Interviewer: The target is a WGR domain protein from Planctomycetia, possibly one domain of a longer chain: MENLIRLAFEAHSIELNRHRHYEITVGRDLFDDWTVAIRYGRVGAGGQAQRWAAKQTADVKRLVSERLRRRLTAKKRIGCPYRLVMLDSAPGLDAAAWLPRELMARFF

The starting binder is a nanobody, numbered sequentially along its chain: QVQLQESGGGLVQPGGSLRLSCSASGSTSSIDTMGWYRQALGKQRELVANIASDGLTFYIDSVKGRFTISRDNAKNMVYLQMNSLKPEDTAVYFCNADVFDEDGDYDEVQYWGQGTQVTVSS

Computed backbone of the complex, before any changes:
């Protein structure tokens, strides 16, 4: 398996004792499928993990966009907003081709 | 689904002590933060203390040094040790739990117990 793009987000509130992370990793498996792994939970803990595989990049981009859009309402839902804390991509990969620019700008 | 059950309330004299317990059952593996809120007659419900799965705590100023929150993750229990009780601590105490959504689509759902009465009176 090879990780191609990794995004990490965090949301924090001291009074509510909320310290959340949300991580998306896009890669490829041994069967030449695109993979998406999502990990979320309390910062510093193992948390929950989910995995998908898809033959087509369009399905991956749709899933990633849907999950990011849901994070934009976090301040209303959990009292603190998510902020991007890490974006990493494989050398030579155009991360802009994989991530919706307008949506990502709302996390910077 | 998470169900919360409080116990340990009662009548106590000023300066006395009580220990509240809250048992969580159901889908407990996704519980993050548990805690206690209280509501005095005619007042709004207010946070008292909370504790996260990693042991990090928060207390409101009026209870610091008198109340201690603790948690047993293996038993899905949270406890509130209340010492040096004052008449102003009289309220219904509610257990609360923040639970991560199992699909990651929503960030959390909150659950509440039915409450336990604490009365501090001479």
């Amino acid at each position: 398996m090879e990780n191609l793009i990794r995004l990490a987000f965090e949301a924090h509130s001291i009074e509510l004792n909320r310290h959340r992370h949300y991580e998306i990793t896009v890669g490829r498996d041994l069967f030449d499928d695109w993979t998406v792994a999502i990990r979320y939970g309390r910062v510093g803990a193992g948390g929950q993990a989910q995995r998908w595989a898809a033959k087509q990049t369009a399905d991956v981009k749709r899933l990633v966009s849907e999950r990011l859009r849901r994070r934009l309402t976090a301040k209303k839902r959990i009292g603190c907003p998510y902020r991007l804390v890490m974006l990493d991509s494989a050398p030579g990969l155009d991360a802009a081709a994989w991530l919706p620019r307008e949506l990502m700008a709302r996390f910077f | 689904q998470v169900q919360l059950q409080e116990s340990g309330g009662g009548l106590v004299q000023p300066g006395g002590s009580l220990r509240l317990s809250c048992s969580a059952s159901g889908s407990t593996s996704s519980i993050d933060t548990m805690g206690w809120y209280r509501q005095a007659l005619g007042k709004q419900r207010e946070l008292v203390a909370n504790i996260a799965s990693d042991g990090l705590t928060f207390y409101i100023d009026s209870v610091k040094g008198r109340f201690t929150i603790s948690r047993d993750n293996a038993k899905n229990m949270v406890y509130l040790q209340m010492n040096s009780l004052k008449p102003e601590d009289t309220a219904v105490y509610f257990c609360n739990a923040d639970v991560f959504d199992e699909d990651g689509d929503y960030d959390e759902v909150q659950y509440w117990g039915q409450g336990t009465q604490v009365t501090v009176s001479s």

Where do they meet?

Designer: On a face rich in arginine. The binder's CDR1 and CDR2 reach the target's E15, N17, R20 and R42, while CDR3 spans the strands carrying R18, R20, G41 and Q50 and reaches R70 on a helix. All structures and binding effects here come from computation rather than measurement.

Interviewer: Each candidate is compared with the template, the best design so far. What do T33->V, D105->T and V109->E do?

Designer: They are predicted to improve binding, so this becomes the template. In a shifted pose, V33 packs against the target's N17, which threonine only grazed. Position 105 gives up its salt bridge to R70, but E109, where valine had no lasting contact, pairs with both R70 and R77. The acid may be better placed there, though the three mutations share the credit.

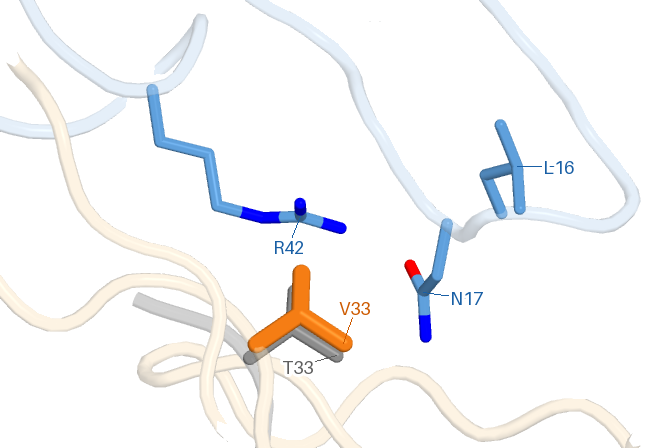
T33->V beside target L16, N17 and R42, with the old side chain gray, the new one orange and target residues blue. Dashes in these pictures mark polar contacts in a single prediction; some don't hold up in repeat predictions, and the text doesn't count them.

Interviewer: How about I51->Q, T57->Y and F58->H in CDR2?

Designer: That candidate scores far below the template, with no reliable pose. F58 lay against the target's I14 and E15, and a smaller, more polar histidine may cover them poorly. The other two positions only brushed N17.

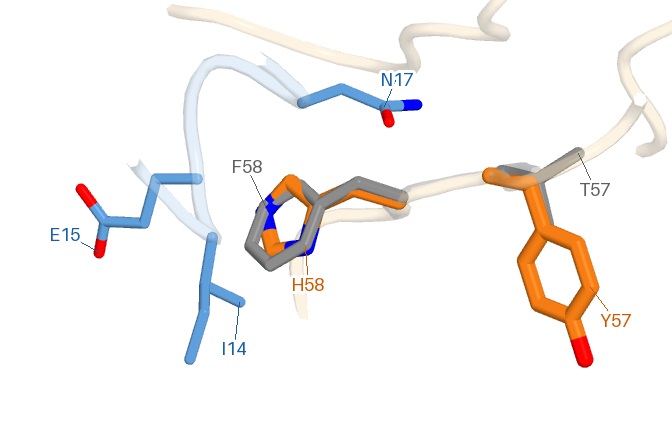
T57->Y and F58->H, overlaid on the template's pose near target I14, E15 and N17.

Interviewer: And D32->N, I51->T and A52->V?

Designer: Predicted binding is far worse, and the binder cannot be placed with confidence. D32 formed a salt bridge with the target's R42, and A52 nestled against that same arginine. Removing the charge or crowding the spot could each be costly.

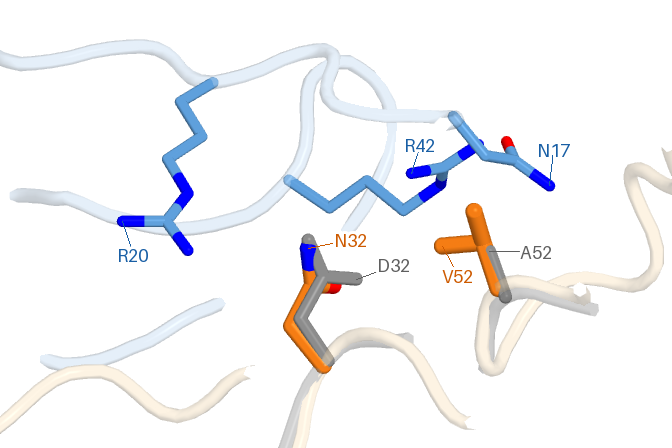
D32->N and A52->V, overlaid on the template's pose near target N17, R20 and R42.

Interviewer: What happens with D32->Q, N50->Q and E102->F?

Designer: They are predicted to impair binding severely, leaving the pose uncertain. Besides D32's charge, they replace N50, which hydrogen-bonded to the target's N17 and E15 backbone, and E102, which rested on Y22 and Y40. Glutamine keeps N50's amide but may overshoot its partners.

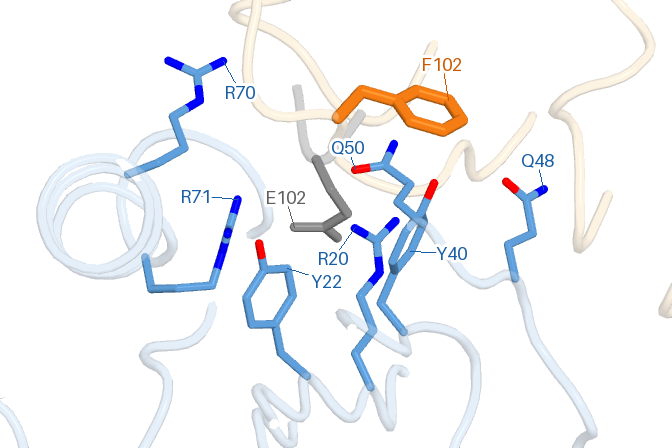
E102->F among target residues including Y22, Y40 and R71.

Interviewer: What about D98->L with E102->L in CDR3?

Designer: The pair scores far below the template, and the pose moves. L98 still touches the target's R18 but cannot make aspartate's salt bridges to R18 and R20. L102 trades packing on Y22 and Y40 for a backbone hydrogen bond to Y40. Losing two acids on so positive a surface is a plausible cause.

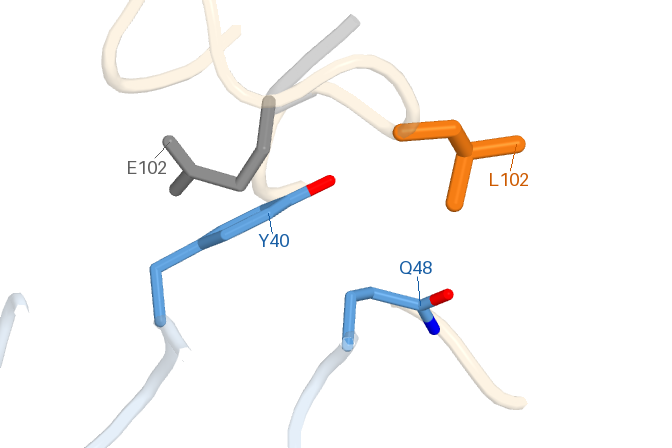
E102->L near target Y40 and Q48, with the old binder overlaid on the new pose.

Interviewer: And F58->Y alone?

Designer: It is predicted to bind better and joins the template. The pose shifts, but tyrosine lies against the target's I14 and E15 just as phenylalanine did. The gain belongs to one added hydroxyl, although the contacts do not show why.

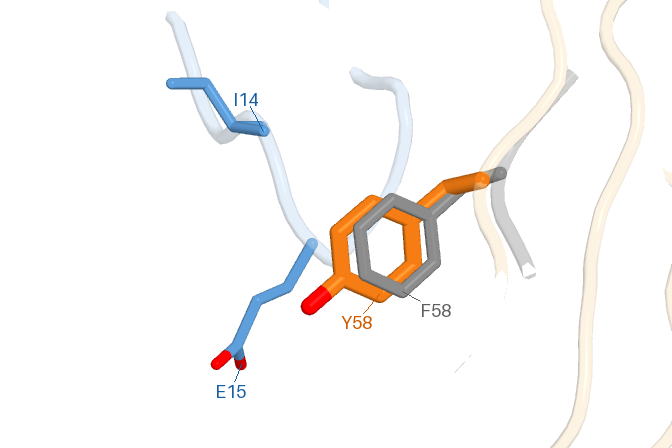
F58->Y beside target I14 and E15.

Interviewer: How do D32->G, I51->L and L56->Y fare?

Designer: Far below the template, with no dependable docking. Glycine removes the side chain that paired with the target's R42. L56 packed against N17 and held it through a backbone hydrogen bond, an arrangement that a bulky ring might disturb.

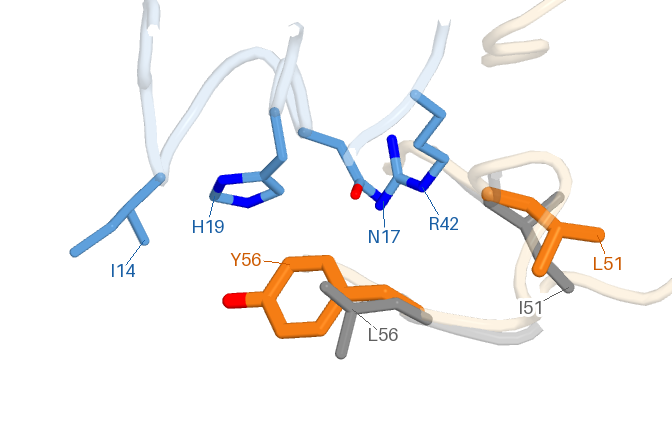
L56->Y and I51->L, overlaid on the template's pose near target I14, N17, H19 and R42.

Interviewer: What of D54->N with D103->E?

Designer: They are predicted to impair binding greatly. D54 packed and paired with the target's R42, whereas neutral N54 keeps no stable contact. E103 loses aspartate's faint touch on Q50 and R67. As the pose shifts, the binder's L56 also stops packing on N17, and D98 on R18. The missing charge at 54 is the likelier cause.

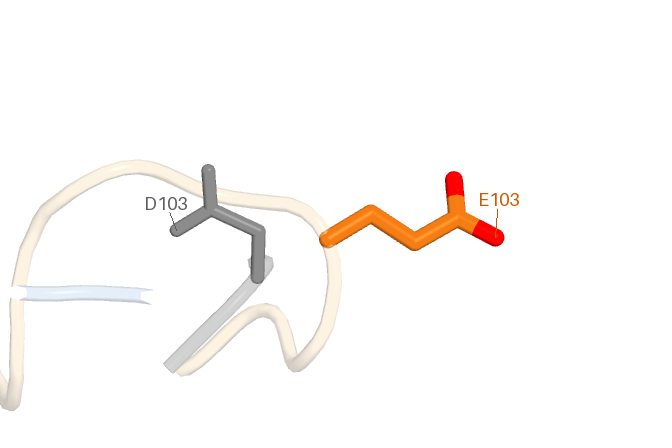
D103->E, with the old binder overlaid on the new pose and no target residue close enough to draw.

Interviewer: Suppose we take D32->N, F100->H and E102->L?

Designer: The candidate is predicted to bind far worse, and no convincing pose emerges. F100 covered the target's R20, G41 and R42, while E102 only skimmed Y40. Histidine may fit less well, but two acids also disappear, including R42's partner D32.

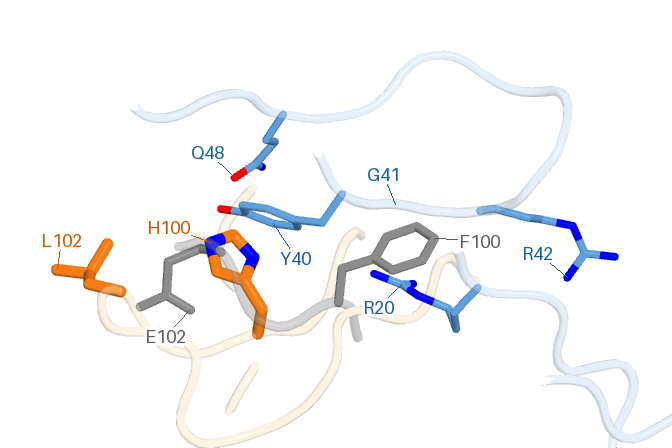
F100->H and E102->L near target R20, Y40, G41, R42 and Q48.

Interviewer: And N50->R, D103->N and D107->Q?

Designer: These score far below the template, without a trustworthy pose. D103 and D107 had little or no contact, but N50 was hydrogen-bonded to the target's E15 backbone and N17. A long arginine probably fits badly there, and all three mutations make the binder more positive against a positive site.

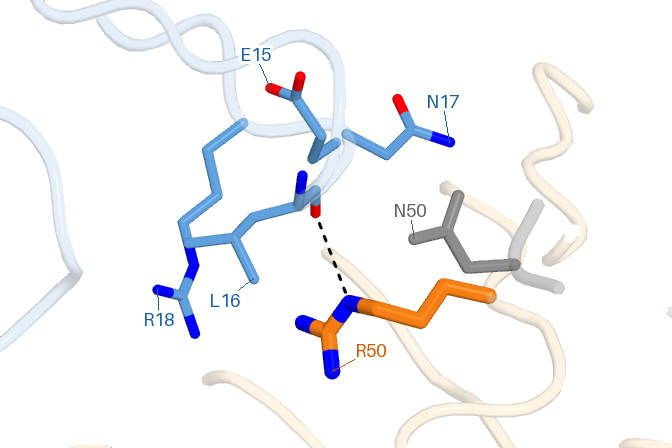
N50->R beside target E15, L16, N17 and R18.

Interviewer: What comes of D32->A, D101->T and T105->V?

Designer: Predicted binding is again far worse, with the placement unresolved. D101 merely grazed the target's R71 and T105 had no regular partner, so suspicion falls on the loss of D32's salt bridge to R42.

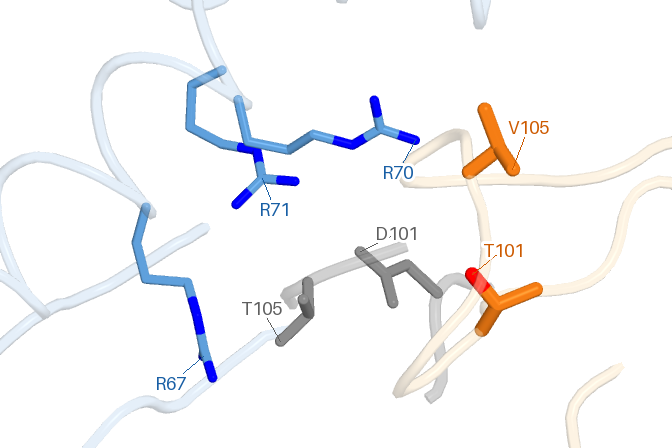
D101->T and T105->V, overlaid on the template's pose near target R67, R70 and R71.

Interviewer: How about D101->L, T105->D and E108->Y?

Designer: This scores below the template. Y108 packs against the target's R18, R77 and I78 and hydrogen-bonds to the R77 backbone, where glutamate had no steady partner. D105 settles on R67 and R70, L101 brushes Y40, and D103 gains a backbone bond to Q50. D98 does stop packing on R18, but these mostly added contacts do not explain the decline.

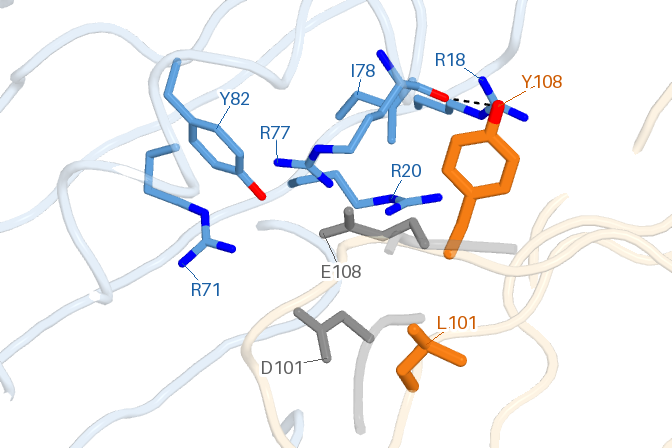
E108->Y and D101->L near target residues including R18, R71, R77 and I78.

Interviewer: And N50->L with L56->I?

Designer: They are predicted to impair binding heavily, and the pose becomes doubtful. Both positions held the target's N17. Leucine cannot make N50's side-chain hydrogen bonds, and isoleucine's branch near the backbone may disturb the fit at 56.

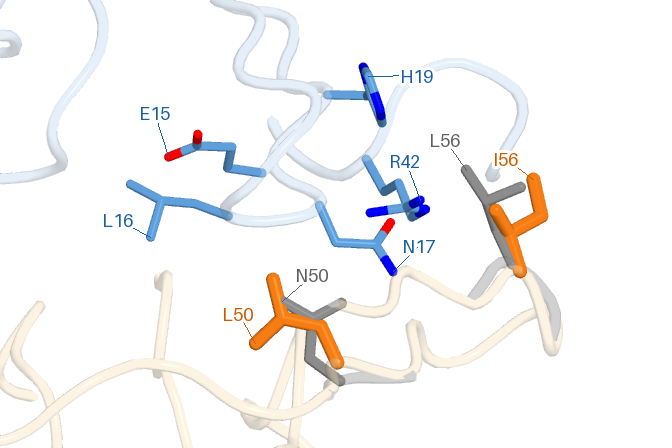
N50->L and L56->I, overlaid on the template's pose near target residues including E15, N17 and R42.

Interviewer: What do D98->L, G104->S and D107->E give?

Designer: A candidate far below the template. L98 again keeps its packing on the target's R18 while losing the salt bridges to R18 and R20. Neither S104 nor E107 holds a contact. The binder's D101 gains bonds to R77 and Y82, apparently too little compensation.

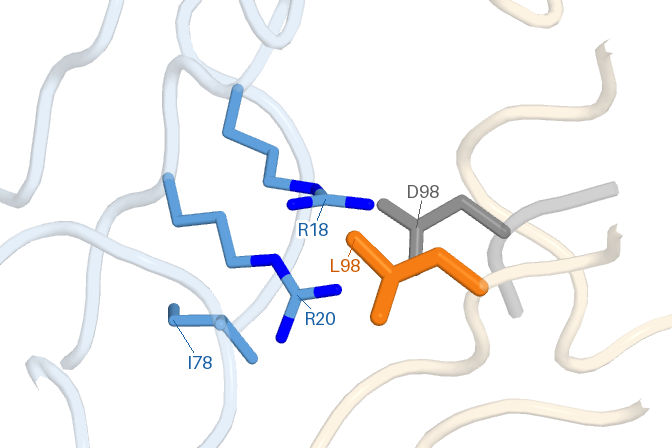
D98->L beside target R18, R20 and I78.

Interviewer: And F100->N, D103->T and D107->E?

Designer: They score about level with the template, which stays. N100 exchanges the ring's packing on the target's G41 and R42 for packing on Y40 and a hydrogen bond to R20, so an aromatic seems dispensable here. T103 only skims Y40 and Q50, and E107 remains unengaged.

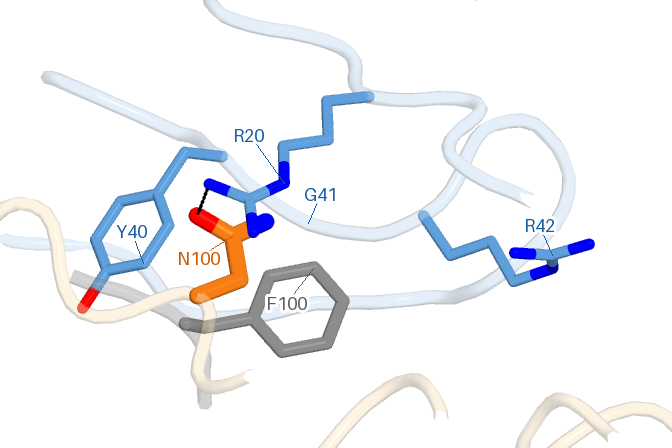
F100->N near target R20, Y40, G41 and R42.

Interviewer: What about I51->V with F100->I?

Designer: The pair is predicted to bind better and becomes the template. V51 grazes the target's N17 as before. I100 retains R20, G41 and R42 and adds Y40. The binder's E102 gains a salt bridge to R20 and packing on Y82, though D98 stops packing on R18. The smaller, branched side chain may let CDR3 settle better, but neither mutation is isolated.

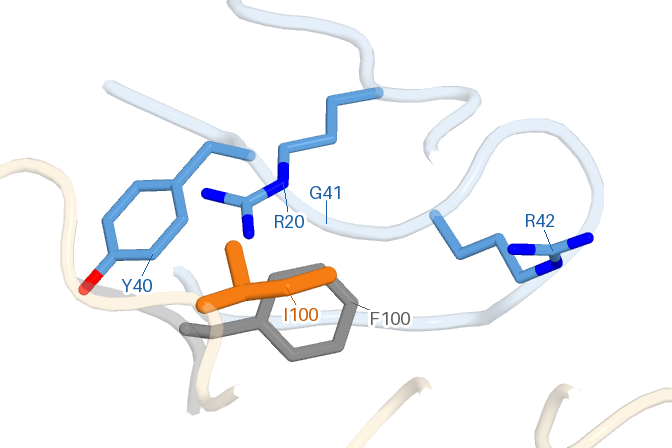
F100->I near target R20, Y40, G41 and R42.

Interviewer: And V99->S, D103->M and E109->D?

Designer: Predicted binding is about unchanged, so the template stands. S99 loses valine's backbone hydrogen bond to the target's R20, and the shorter D109 loses the salt bridge to R77. M103 swaps bonds to Q50 and R67 for packing on I38, Y40 and Q50, which may offset those losses.

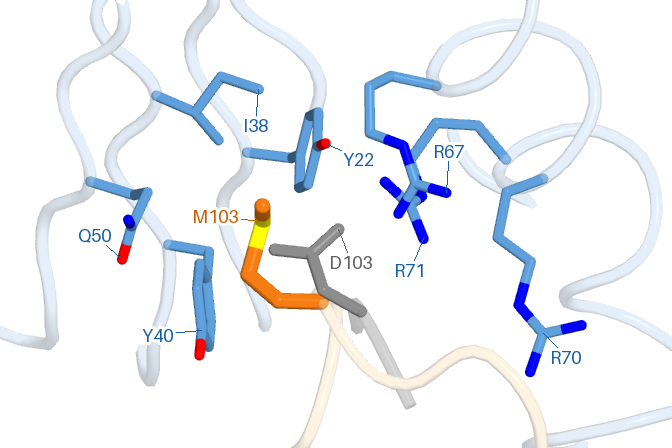
D103->M among target residues including I38, Y40, Q50 and R67.

Interviewer: Which design comes out best overall?

Designer: The one carrying T33->V, I51->V, F58->Y, F100->I, D105->T and V109->E. It scores far above the start, with moderate confidence in its predicted interface: QVQLQESGGGLVQPGGSLRLSCSASGSTSSIDVMGWYRQALGKQRELVANVASDGLTYYIDSVKGRFTISRDNAKNMVYLQMNSLKPEDTAVYFCNADVIDEDGTYDEEQYWGQGTQVTVSS

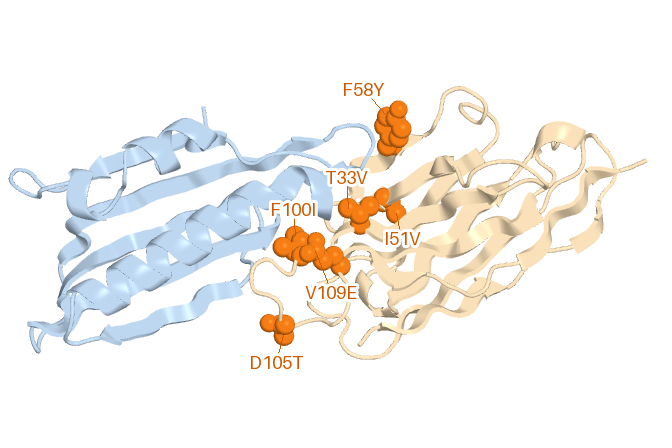
The final complex, with the target pale blue, the binder pale orange and the side chains that differ from the start as orange spheres.

Interviewer: So what does this target want from a binder?

Designer: The predictions favor well-placed acids facing its arginines: the binder's D32 and D54 at R42, D98 at R18 and R20, and E102 at R20 and R71. E109 at R77 and D103 at R67 also make salt bridges but appear more replaceable. Around the target's N17, they favor a short amide at binder position 50, with V33 and L56 packing alongside. Tyrosine suits position 58, over I14 and E15, and isoleucine suits 100, over R20 and Y40 to R42.

They argue against neutralizing D32, D54, D98 or E102, or replacing N50 or L56. Every such candidate scores far lower, though each also carries other mutations. Extra contacts alone, like those of Y108, do not ensure better predicted binding.